# Minibinder replacements against an OmpR/PhoB-type domain

The target was an OmpR/PhoB-type domain-containing protein from Sphingomonadaceae.

Target sequence: MAERFERFGAYEFDRVGETVTLDGTPVVLTGKEFALAYLFFANQHKPLSRGYLMEAVWKSMADLSTRTLDMHVSRIRTKLQLRSDNGFRLQTVFNYGYRLESC

Starting binder: HYEHPAEGLPGEQRARAIDFVEEIMALLVQFAEQDGLTAAEILEEEEEDLREMAEEEGLDADIVIAMLRELANQ

This is the structural model for those sequences.
Amino acid sequence: MAERFERFGAYEFDRVGETVTLDGTPVVLTGKEFALAYLFFANQHKPLSRGYLMEAVWKSMADLSTRTLDMHVSRIRTKLQLRSDNGFRLQTVFNYGYRLESC
Amino acid sequence: HYEHPAEGLPGEQRARAIDFVEEIMALLVQFAEQDGLTAAEILEEEEEDLREMAEEEGLDADIVIAMLRELANQ
């Protein structure tokens, strides 16, 4: 593996264990939530389209609606406190997708 | 909001179920407004995915769906 642990400000991602801590405190994420969160943190400031996110995390869109993505994003925004509380804000990009910004 | 069929769950699991259901219900209402449907209709379309999400959270999918149905039909 190229890198097991990756830190973004107060957040530390364990890519092997698929866990994240915020200021050293574990945040419980599902597998899909972890994958989404990592994509956003690894691609800060870059808008990621709904299609890209669905393909990257779900691998297939055959039986899944884009509402599923929106529901998962809402959950990670809440669980990881991505509304500027801890240096990051997960923004909706109207009619396109989502973008994580450092602030 | 009143009453959830979460009675009898462990305290931590009950709190997580309530948080999950309240957040999802707000999204179902949003989707319903966007698509010209009722929240109950959106729930029916998304039920399979919502069951999977609940299971991934370690929640009882039958309980979660029952909670969502109760709220969606108010």

All structures, and all judgments of whether a change helped binding, were computed rather than measured.

## F31->Y and D49->N

Taken together, F31->Y and D49->N appeared to disfavor binding strongly in the prediction. Binder Y31 still packed on target R67, D70 and M71 and added a hydrogen bond to D70, while binder N49 lost the aspartate's hydrogen bond to target T68. Either replacement could have been responsible.

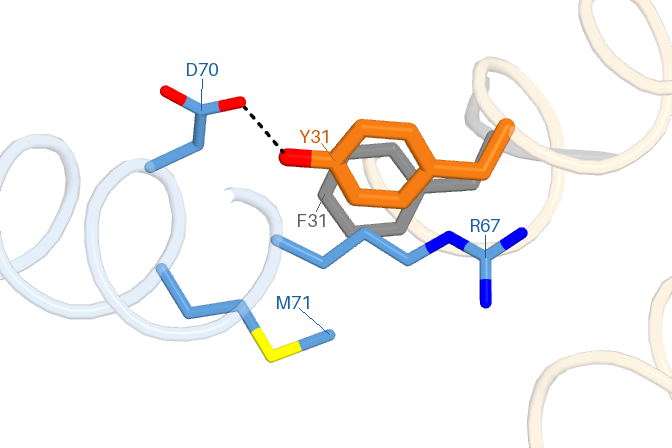
F31->Y beside target R67, D70 and M71, with the old side chain gray, the new one orange and target residues blue. The close-ups each come from a single predicted structure, whose polar contacts are dashed; the text goes by what most predictions agree on, which may be fewer bonds.

## L27->F and F31->L

After L27->F and F31->L, the binder was predicted to bind much more loosely. Binder F27 kept the leucine's contacts with target M71 and S74, but L31 reached only target R67, giving up D70 and M71. Binder E23 also lost target S74. Moving the ring along helix 1 may have spoiled the fit.

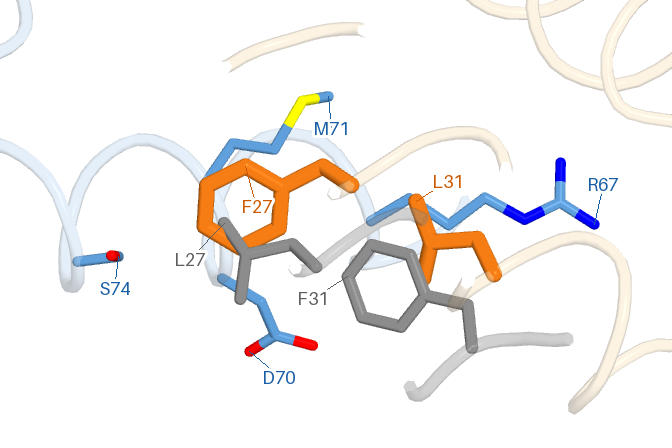
L27->F and F31->L with target R67, D70, M71 and S74.

## E46->D and E56->V

The modelled interaction between the target and the E46->D, E56->V mutant suffered badly. Binder E46 had hydrogen-bonded to target S65 and formed a salt bridge with R67; the shorter aspartate made neither bond. Binder V56 still lay against target T30, but the pose shifted, perhaps for lack of reach at position 46.

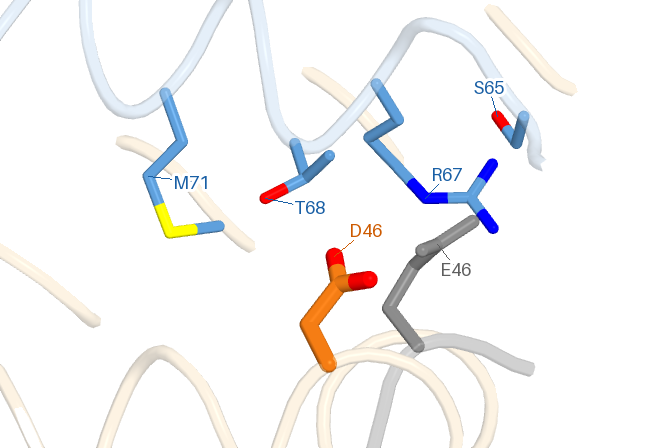
E46->D with target S65, R67, T68 and M71.

## I24->M

The predicted effect of I24->M on binding was favorable. Isoleucine, in binder helix 1, had packed only on target M71, whereas methionine also reached R75. The longer, flexible chain probably covered more of the target helix. This mutant became the running best.

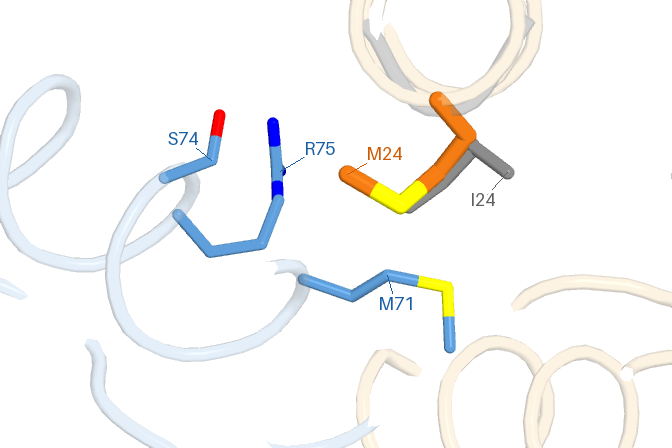
I24->M with target M71, S74 and R75.

## L27->H and E46->Y

Swapping in L27->H and E46->Y gave a much weaker predicted binder. Binder H27 kept target M71 but lost S74, and Y46 traded the salt bridge with target R67 for a hydrogen bond. A polar ring may have been a poor partner for the hydrophobic M71, though neither replacement was tried alone.

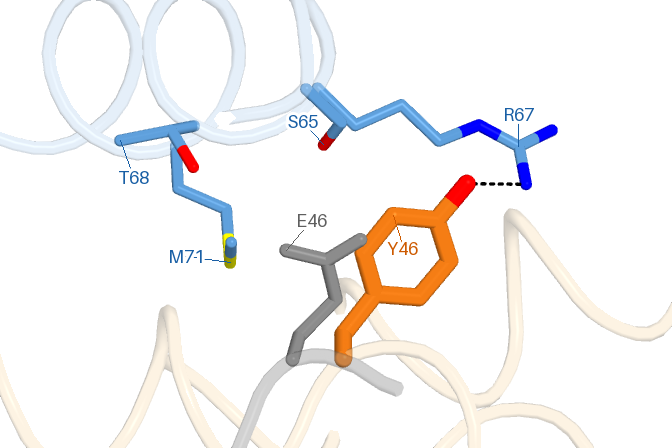
E46->Y with target S65, R67, T68 and M71.

## E45->R and L50->K

As a pair, E45->R and L50->K appeared highly unfavorable for computed binding. In binder helix 2, E45 had paired with target R67 and L50 had packed on M71. The mutant could not be placed reliably, so its contacts were unknown. Positive charges beside an arginine and a hydrophobic patch were plausible causes.

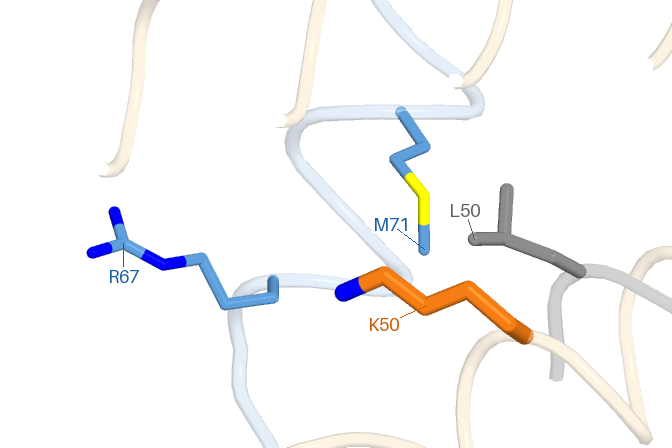
L50->K with target R67 and M71.

## M53->V

After M53->V, the binder was expected to bind far more loosely. Binder M53 had rested on target M71 and H72, but valine only grazed H72. It was probably too small to fill this space.

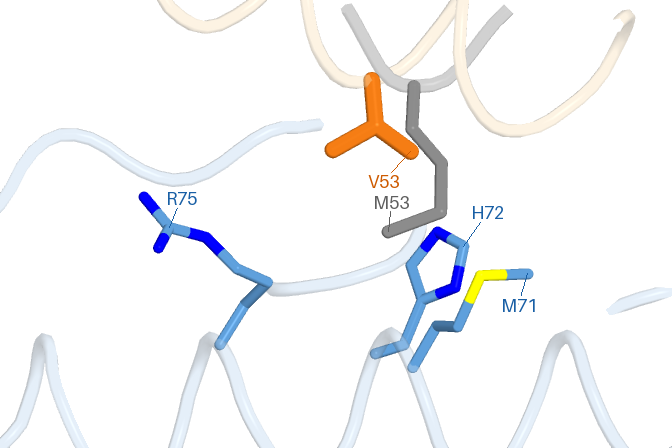
M53->V with target M71, H72 and R75.

## E23->R

The predicted interaction suffered heavily with E23->R. Binder E23 had formed a salt bridge with target R75 and hydrogen bonds to S74 and T78. Arginine kept T78 but brought positive charge close to target R75 and R83, likely turning attraction into repulsion.

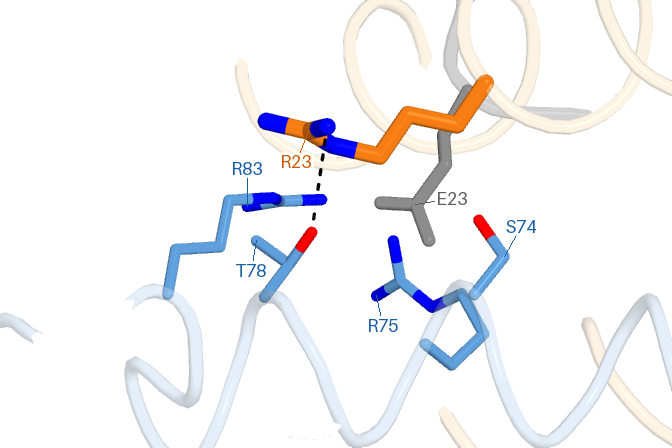
E23->R with target S74, R75, T78 and R83.

## E23->D and F31->W

The computed effect of E23->D with F31->W was favorable. Binder D23 let go of target S74 but retained the R75 salt bridge and T78 hydrogen bond. Binder W31 met target R67, D70 and M71 as phenylalanine had, possibly over a broader surface. Binder E46 gained packing on target M71, although it and E45 lost their salt bridges to R67. Both replacements entered the running best, with their separate contributions unresolved.

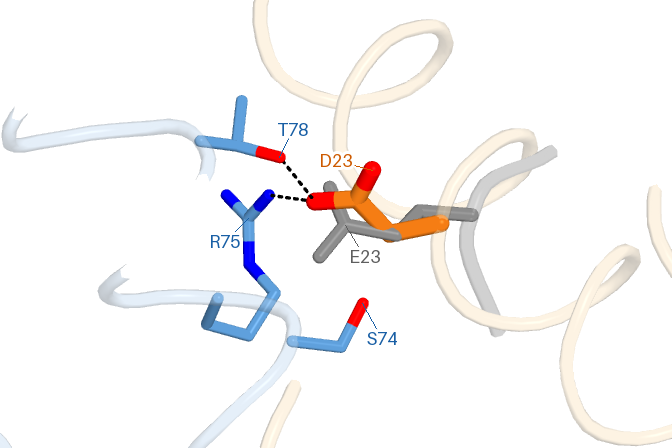
E23->D with target S74, R75 and T78.

## M53->L and E57->N

With M53->L and E57->N swapped in, the binder ended up much weaker in the prediction. Binder L53 preserved packing on target M71 and H72. Binder N57 hydrogen-bonded to target E33 and K79, replacing the glutamate's salt bridges with R75 and K79. Those bridges may have been worth more than relief from the like charge of E33.

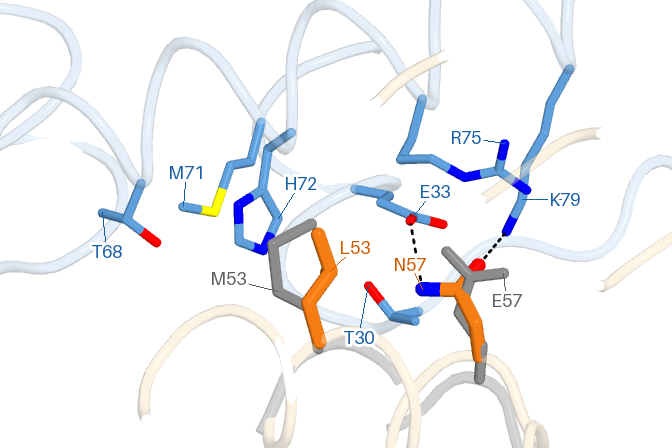
E57->N and M53->L with target T30, E33, T68, M71, H72, R75 and K79.

## W31->Q and E46->I

Together, W31->Q and E46->I appeared to disfavor modelled binding sharply. Binder Q31 hydrogen-bonded to target R67 and D70 but no longer covered M71. Binder I46 kept target R67 while losing S65 and M71. The new polar bonds apparently could not make up for the lost packing.

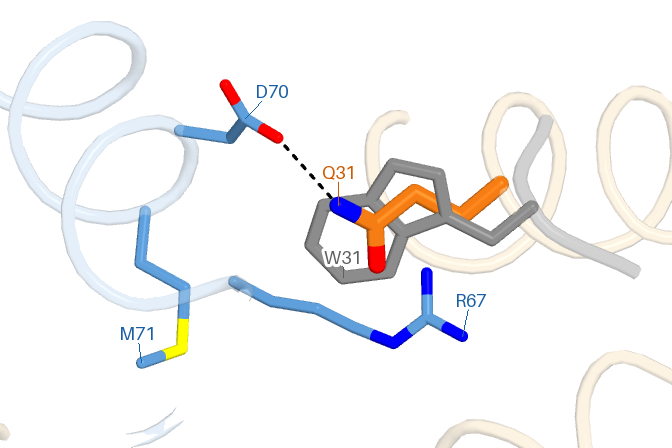
W31->Q with target R67, D70 and M71.

## E56->D and E57->Q

After E56->D and E57->Q, predicted binding was much looser. Binder position 56 had little target contact with either side chain. Binder Q57 hydrogen-bonded to target R75 but gave up the salt bridges to R75 and K79, again suggesting that charge mattered at position 57.

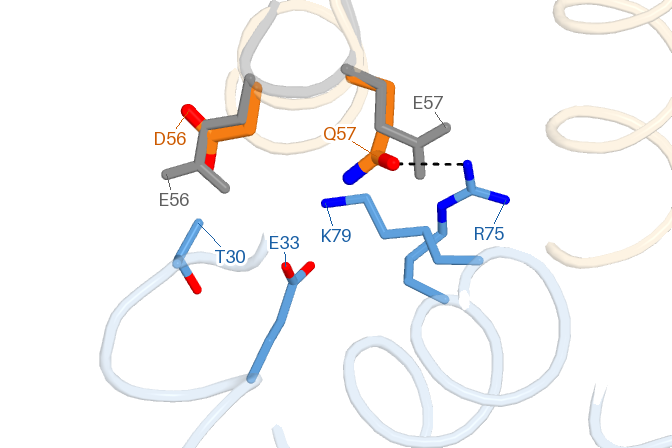
E57->Q and E56->D with target T30, E33, R75 and K79, the old binder laid onto the new pose.

## L27->K and L50->A

The computed interaction with the L27->K, L50->A mutant suffered greatly. Both binder leucines had packed on target M71. Binder K27 retained only target S74, and A50 made no lasting contact. Stripping hydrophobic cover from M71 was the likely cost.

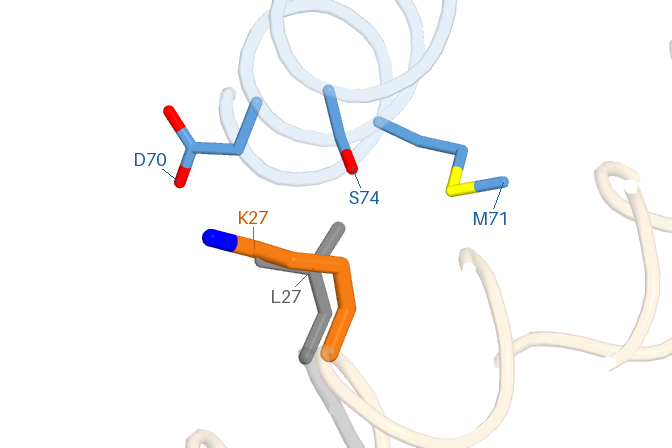
L27->K with target D70, M71 and S74.

## Q34->E

The predicted effect of Q34->E was essentially null. Binder Q34 had only brushed target R67, and glutamate formed a salt bridge with it. Another acid may have added little with binder D35 already paired there. The replacement was not kept.

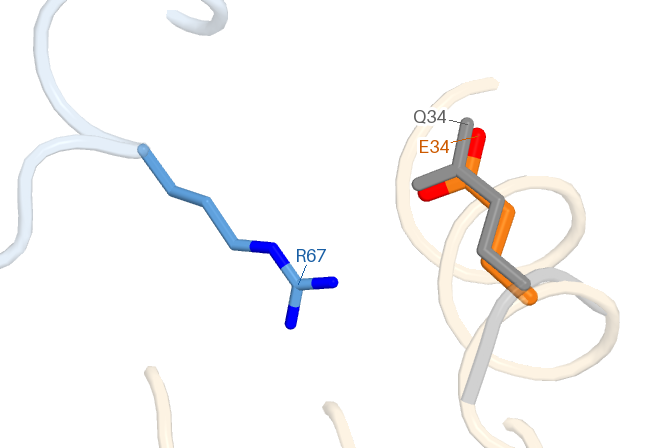
Q34->E with target R67.

## D19->S and M53->I

Swapping in D19->S and M53->I produced a stronger predicted binder. Binder S19 hydrogen-bonded to target R75, which the aspartate had scarcely reached. Binder I53 held target M71 and H72, as methionine had and the smaller valine had not. Binder E46 lost its hydrogen bond to target S65 but regained the R67 salt bridge, and binder E56 paired with target K32. Both replacements joined the running best, though neither could be credited alone.

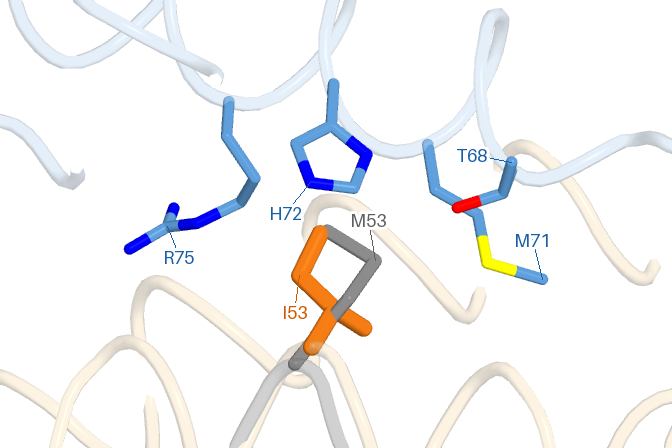
M53->I with target T68, M71, H72 and R75.

## W31->F and L50->I

In combination, W31->F and L50->I appeared to disfavor predicted binding. Binder F31 kept target R67 and D70 but lost M71. Binder I50 still packed on M71, while neighboring D49 no longer did. Thinner cover over the methionine may have explained the decline, and the running best stayed unchanged.

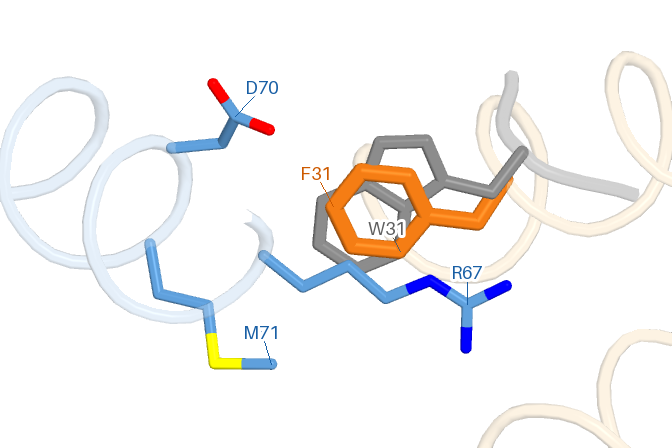
W31->F with target R67, D70 and M71.

## Final design

The best design carried D19->S, E23->D, I24->M, F31->W and M53->I. It was predicted to bind far better than the starting binder, with a confidently modelled interface.

Final sequence: HYEHPAEGLPGEQRARAISFVEDMMALLVQWAEQDGLTAAEILEEEEEDLREIAEEEGLDADIVIAMLRELANQ

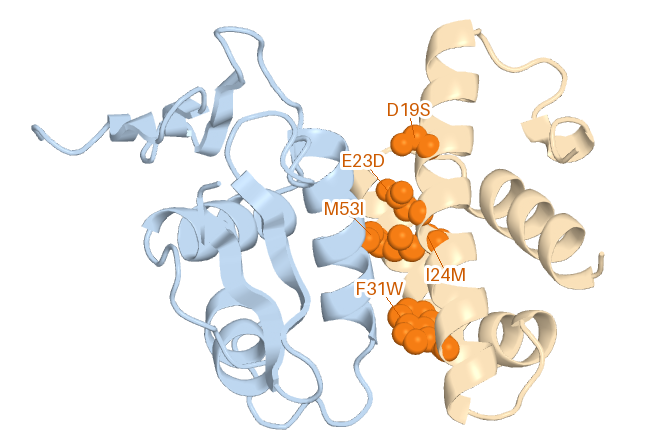
The final complex, with the target pale blue, the binder pale orange and side chains that differ from the start as orange spheres.

## What the predictions favored

The predictions favored hydrophobic cover around target M71 from both binder helices: methionine at 24, leucines at 27 and 50, a large aromatic at 31, and a side chain at 53 long enough to reach both M71 and H72. The best design used W31 and I53, each introduced alongside another replacement.

Around that patch, they favored acids facing the target's basic residues: binder D23 at R75, E57 between R75 and K79, and D35 and E46 at R67. Binder S19 and F20 also contacted target R75, with a hydrogen bond and packing respectively.

The clearest things to avoid, each shown by a single replacement, were arginine at binder position 23 and valine at 53. Paired replacements also argued against polar or positive side chains facing target M71, and against shortening E46 or neutralizing E57. An extra acid near target R67 brought no predicted gain.